Edits to a helical minibinder against GUCD1

A tryptophan set in a loop, just beyond a cysteine, a leucine and a proline, was the landmark of this site on protein GUCD1 from Pterygota, the winged insects. Other loops brought several arginines to the same surface.

The target sequence was: MEVSKYAEKNAQPRLELHLIHHRQRFNWDCGVSCVLMVLPPTQREHLLINFSEVCKAEGFNKSTWTIDLCYLLKRYGVSHLYCTVTLGIHPGYRGQSFYNKILQKDEERVTKRFLEAAERGILVRKASLTCEDLVHHLSESGPVILLTNASLLHCDICKVNKFTSELRGCLPWGTTYTGHYIVLCGYNLSNEKFLFRNPTFRNRVCAMSFAMLDEARCSYGTDEDAILIYSRSWT

The starting design, a minibinder of 74 residues, was: MIEQLLEILENMIEKYGETPLGEEREREKKEIISLMFRLKRLIEKEKDEDKKEEYKHEYAQLFILFVGIIEDDN

This is the structural model for those sequences.
Amino acid sequence: MEVSKYAEKNAQPRLELHLIHHRQRFNWDCGVSCVLMVLPPTQREHLLINFSEVCKAEGFNKSTWTIDLCYLLKRYGVSHLYCTVTLGIHPGYRGQSFYNKILQKDEERVTKRFLEAAERGILVRKASLTCEDLVHHLSESGPVILLTNASLLHCDICKVNKFTSELRGCLPWGTTYTGHYIVLCGYNLSNEKFLFRNPTFRNRVCAMSFAMLDEARCSYGTDEDAILIYSRSWT
Amino acid sequence: MIEQLLEILENMIEKYGETPLGEEREREKKEIISLMFRLKRLIEKEKDEDKKEEYKHEYAQLFILFVGIIEDDN
């Protein structure tokens, strides 16, 4: 049996999945916004109409856990696979200041959801994905929801904001981990860039090199979380 | 309190995103920037390190949201 890299044999040199963009409305709903971008039209409309009710029922408030997004996707019948290097809550988060309040509210729900995922038909795999894995999934199956450190995200296409100078005194502290979800929607192999939609912006496709996106999604705090969406049947 | 000011900031940013381009939106932008300056100073002075890190995280998330709205205008 030939052991070849599946992505190399099946990957198109360039791909863009055309998603309906959704811009986040609050500081906590970037993950739910990413789910809205990967939902089929009927399910998207239902979530938009029932946003407050569904988010409350699924436990979305000041924090978002990737497992909660998986339960939301399952609620709407979206086929997916959750890949992470940490099954459950990473032990190193305990005692860290920015997690103390979050864990007080969320730990029971998140722990229970990891334990019950298989029973509910939610596939969770302990895995560390490569750029090749992501390209392959995009080429064959659908978009990917990624957790990143927003401090390491950028867009090679977007202009430097000319208002940055007036915001200089407001810049956050550089060492603050800021978890943020994006949707991978394509790639270009000739320049080795991923295409993604960032719910921080209005309808816009961003681009970032494979290496730099890999750094943003593999940094401390992300658990290398990725939700692989299987949606090729609706274009 | 820092918590109350962060909540006010969140509400101001939400309203700013819904205000049409014009004089009022520019006024709201300046008010948001002023509050962010004040919040940053107050957070730096917080002695409870656990609370300080929590506030830094929430501030950073709100900053990202605000910048996203500004960049969409360009």

None of these binders was made or assayed, and every structure and binding effect is a computed prediction. Each candidate was built on, and compared with, the best design so far, called the reference. At the outset, the binder's second helix lay against the target stretch from Glu166 to Trp173, while its third helix ran past Pro172 and Thr178 toward Phe201 and Arg204.

After Phe37Lys and Gln61Glu, the predicted affinity for the target was lower. In the second helix, Phe37 had rested against target Gly169 and Cys170. In the third, Gln61 had touched target Thr178 and hydrogen-bonded to the backbone of Gly179. Both edits put charge where neutral side chains had served, a plausible cost, but the candidate could not be placed reliably, so its new contacts were unknown.

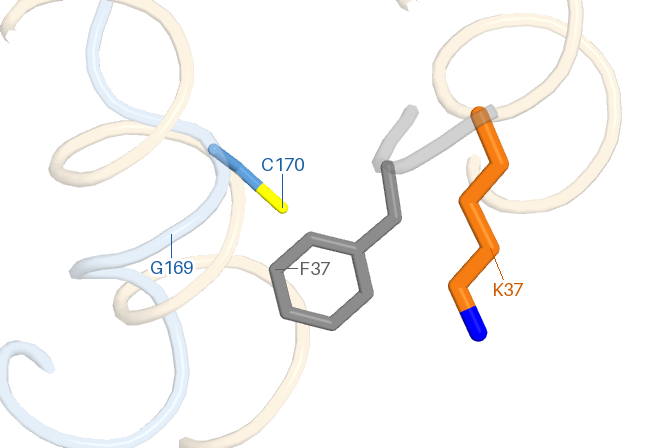
Phe37Lys is overlaid on the reference pose near target Gly169 and Cys170, with the old side chain gray, the new one orange and target residues blue. Each close-up shows one of several predicted models, with close polar atoms joined by dashes; the discussion ignores those that don't recur across predictions.

Following Glu54Trp and Glu58Ile, both in the third helix, the modelled complex showed greatly improved binding. The glutamates had formed salt bridges with target Lys101 and Lys62, respectively. Now Trp54 lay against target Ile102, while Ile58 only grazed Asn27. Burying a large ring against a hydrophobic side chain may have outweighed the lost ion pairs, although neither edit was tried alone. Both were carried forward.

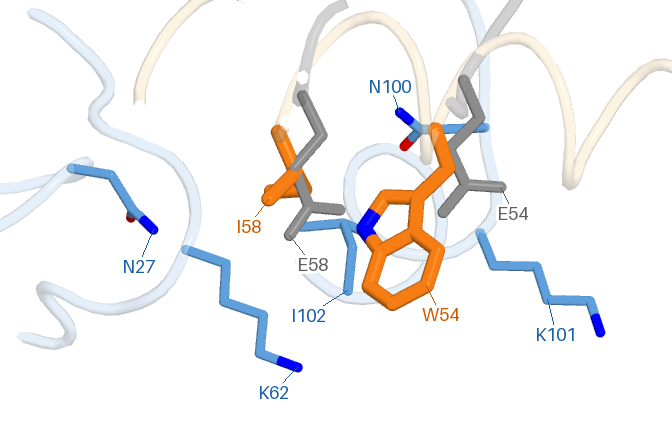
Glu54Trp and Glu58Ile are shown with target Asn27, Lys62, Lys101 and Ile102.

In the next candidate, Leu62Phe and Ile69Gly were predicted to make the binder far less sticky toward the target. Leu62 had leaned on target Asn27, and Ile69 had just brushed Arg23. No trustworthy placement emerged afterward. The ring may have been too bulky, or glycine may have loosened the third helix.

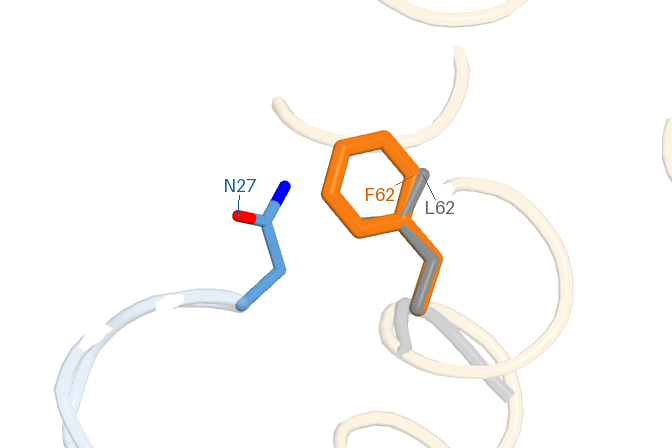
Leu62Phe is overlaid on the reference pose beside target Asn27.

As for Leu62Asn, computed binding improved. The asparagine stayed against target Asn27, as the leucine had, and added a hydrogen bond to it. A compact amide probably suited this polar neighbor better than a hydrocarbon did. This candidate became the reference.

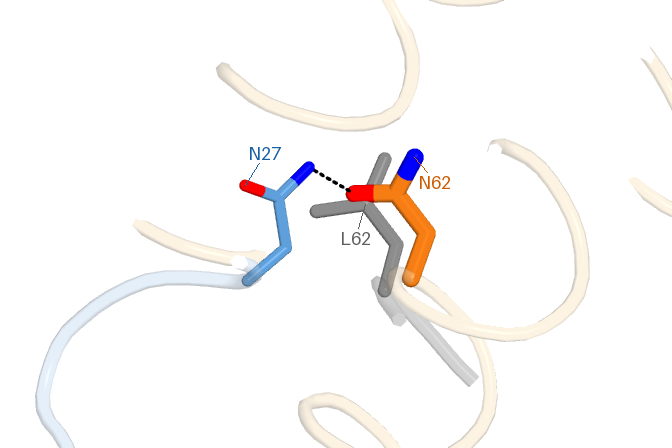
Leu62Asn is shown beside target Asn27.

After Met36Leu and Glu44Phe in the second helix, the expected affinity was lower. Leucine preserved the methionine's contact with target Cys170. Glu44, however, had both touched and hydrogen-bonded to target Trp173, which the phenylalanine scarcely reached. The indole may have needed a hydrogen-bond acceptor here, though the salt bridge from binder Lys29 to target Glu166 also disappeared.

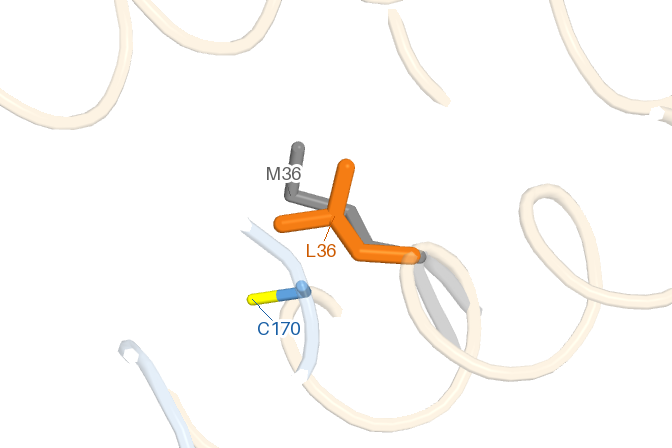
Met36Leu is shown beside target Cys170.

Following Met36Val and Glu71Gln, the complex showed severely impaired binding in the prediction. Valine still reached target Cys170. Near the end of the third helix, Gln71 stayed against target Phe201 and met Asn161, but lacked the glutamate's salt bridge to Arg204. The missing charge was a likely cause, although packing on Cys170 and Thr200 by other binder residues thinned too.

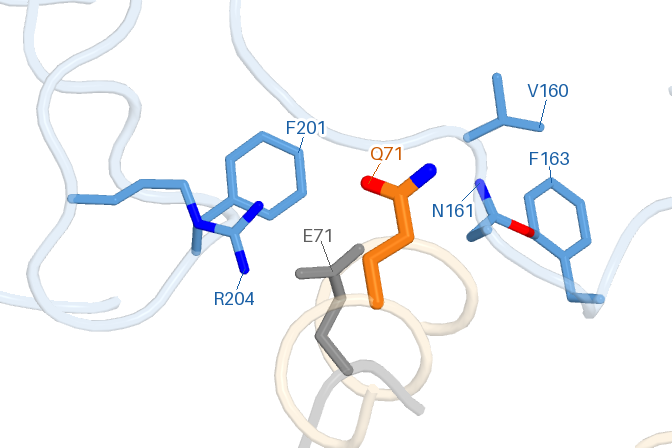
Glu71Gln is shown among target Val160, Asn161, Phe163, Phe201 and Arg204.

Together, Glu18Asp and Ala60Asn rendered the modelled binder stickier. In the first helix, Glu18 had lacked a steady partner, whereas Asp18 paired with target Arg25. In the third, Asn60 kept the alanine's contacts with target Pro172 and Thr178 and added hydrogen bonds to Thr178 and the backbone of Trp173. Its amide seemed to satisfy polar groups that a methyl could not. Either edit could have contributed, and both entered the reference.

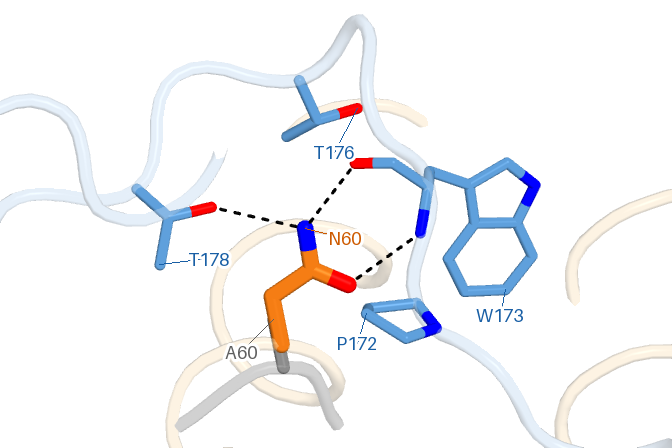
Ala60Asn is shown with target Pro172, Trp173, Thr176 and Thr178.

When it came to Asp50Trp and Glu71Gln, predicted binding suffered badly. Early in the third helix, Trp50 retained the aspartate's contact with target Gln96, hydrogen-bonded to it and reached Tyr99. Gln71 again held on to target Phe201 but lost the salt bridge to Arg204. That repetition strengthened the case for a negative charge at position 71, without isolating it.

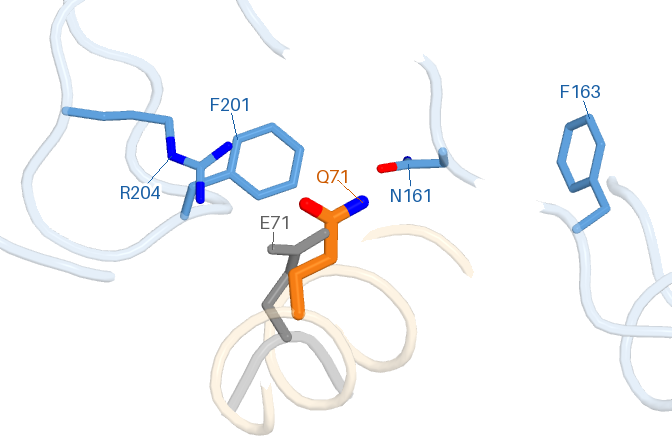
Glu71Gln is shown with target Asn161, Phe163, Phe201 and Arg204.

After Lys51Leu, the computed affinity was about the same, and the reference stood. This third-helix lysine had lain against target Phe98, while the leucine found no lasting partner. The salt bridge from binder Asp18 to target Arg25 also vanished, suggesting that neither contact bore much weight.

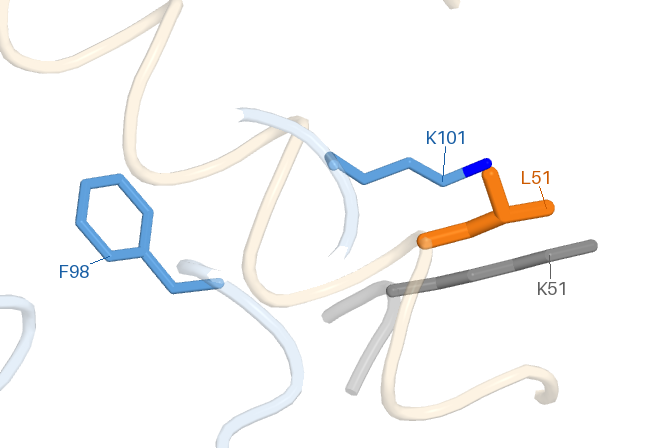
Lys51Leu is shown near target Phe98 and Lys101.

Following Asn60Thr and Ile64Phe, the modelled complex showed much weaker binding. Threonine kept only the contact with target Pro172, giving up the hydrogen bonds to Trp173 and Thr178. A helical turn along, Ile64 had fitted against target Ala150 and Thr200, but the phenylalanine met only Ala150. Threonine was perhaps too short to reach the amide's partners, and the ring may have fitted poorly.

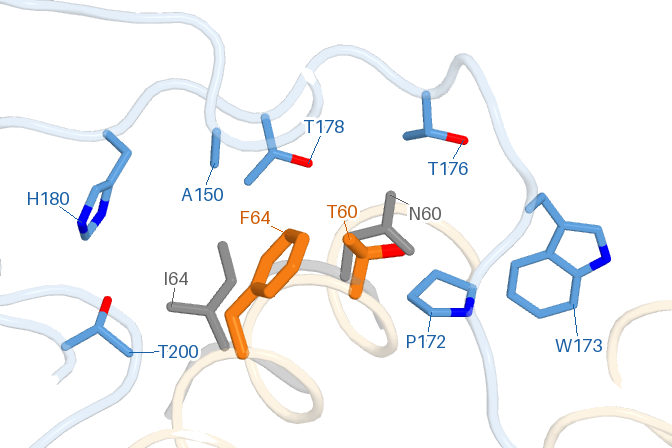
Asn60Thr and Ile64Phe are shown with target Ala150, Pro172, Trp173, Thr178 and Thr200.

Tyr59Ser with Asn60His was predicted to leave the binder far less sticky. Tyr59 had lain against target Cys170 and Trp173 and hydrogen-bonded to the Cys170 backbone. Neither new residue held a steady contact, and the binder sat differently on the target. These adjacent positions may together have fixed its register along the loop.

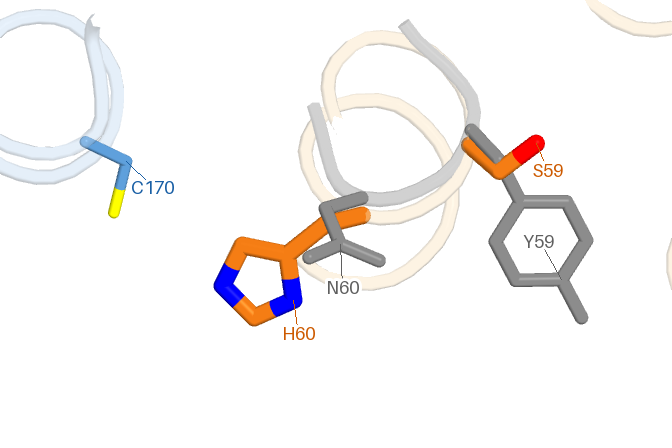
Tyr59Ser and Asn60His are shown near target Cys170, with the old binder overlaid on the new pose.

As for Glu53Thr, predicted binding was essentially unaffected, and the edit was not kept. This third-helix glutamate had touched and hydrogen-bonded to target Thr176, which the shorter threonine only skimmed. That bond was either dispensable or offset by a new one between binder Asp50 and target Ser97.

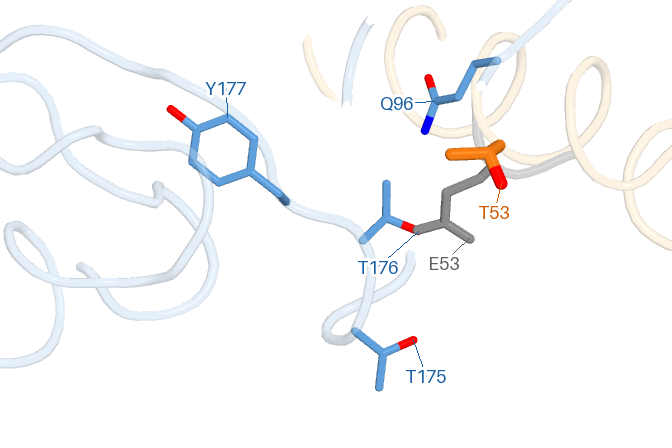
Glu53Thr is shown with target Gln96, Thr175, Thr176 and Tyr177.

After Tyr59Leu and Phe63Tyr, the expected affinity was far lower. Leucine still touched target Trp173 but lost both the packing and the backbone hydrogen bond at Cys170. Phe63 had nestled among target Leu167, Cys170, Leu171 and Pro172, and tyrosine kept all but Cys170. The pair removed a hydroxyl that had a partner and introduced one into a greasy patch, and either change could have been costly.

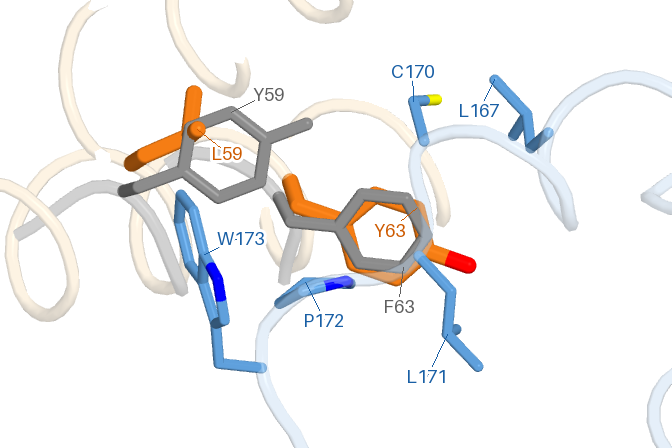
Tyr59Leu and Phe63Tyr are shown with target Leu167, Cys170, Leu171, Pro172 and Trp173.

Following Lys56Val and Asn60Leu, the computed complex showed sharply impaired binding. Valine preserved the lysine's contacts with target Trp173 and Thr176. Leu60 settled against target Pro172, Thr176 and Thr178, but its side chain could form no hydrogen bonds. Since leucine is close to asparagine in size, this pointed to a need for polarity at position 60, though the valine may have shared the blame.

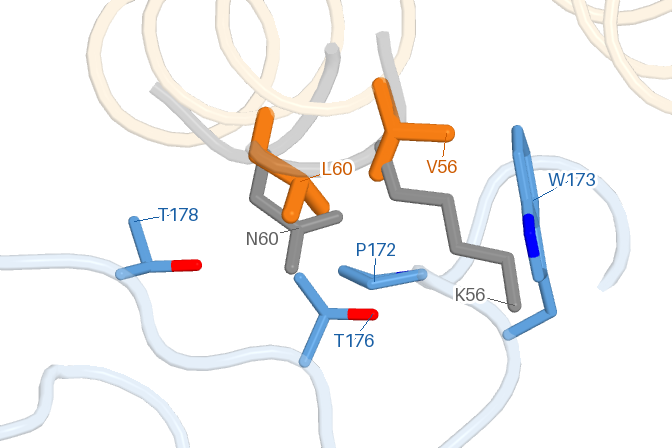
Lys56Val and Asn60Leu are shown with target Pro172, Trp173, Thr176 and Thr178.

Trp54Glu and Gly68Ser rendered the binder much less sticky in the prediction. Trp54 had by now engaged target Phe98, Tyr99 and Ile102, with a backbone hydrogen bond to Tyr99, whereas glutamate touched only Lys101. Ser68 traded the glycine's backbone hydrogen bond to target Arg23 for a bond to Thr200 and packing against Thr200 and Phe201. Lost hydrophobic burial at position 54 would agree with the earlier gain when tryptophan arrived, but each comparison involved a second edit.

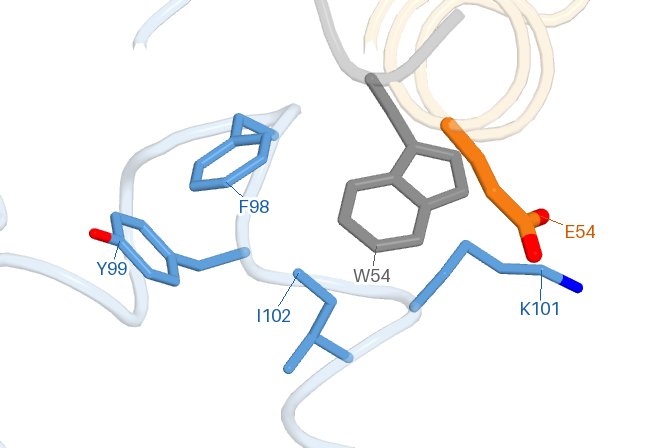
Trp54Glu is shown with target Phe98, Tyr99, Lys101 and Ile102.

The best design overall carried Glu18Asp, Glu54Trp, Glu58Ile, Ala60Asn and Leu62Asn. It was predicted to bind far better than the start, with a confidently modelled interface.

Its sequence was: MIEQLLEILENMIEKYGDTPLGEEREREKKEIISLMFRLKRLIEKEKDEDKKEWYKHIYNQNFILFVGIIEDDN

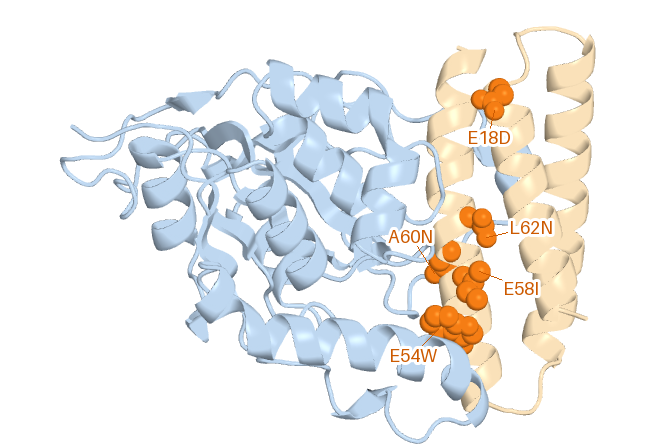
The whole final complex is shown with the target pale blue, the binder pale orange and the side chains that differ from the start as orange spheres.

The predictions favored a binder whose third helix carried most of the interface. Its hydrophobic anchors appeared to be tryptophan at 54 against target Phe98, Tyr99 and Ile102, phenylalanine at 63 against target Leu167 through Pro172, and isoleucine at 64 near target Ala150. Along the target's Trp173 loop, they favored side chains that both packed and hydrogen-bonded, namely binder Tyr59, Asn60 and, from the second helix, Glu44. They also favored an acid at 71 facing target Arg204 and a small amide at 62 facing target Asn27, the latter being the only gain traced to a single edit.

Binder positions 51 and 53 tolerated the changes tried. On the evidence of paired edits, the things to avoid were neutralizing Glu71, stripping hydrogen-bonding groups from 44, 59 or 60, putting charge at 37, 54 or 61, and placing bulky rings at 62 or 64.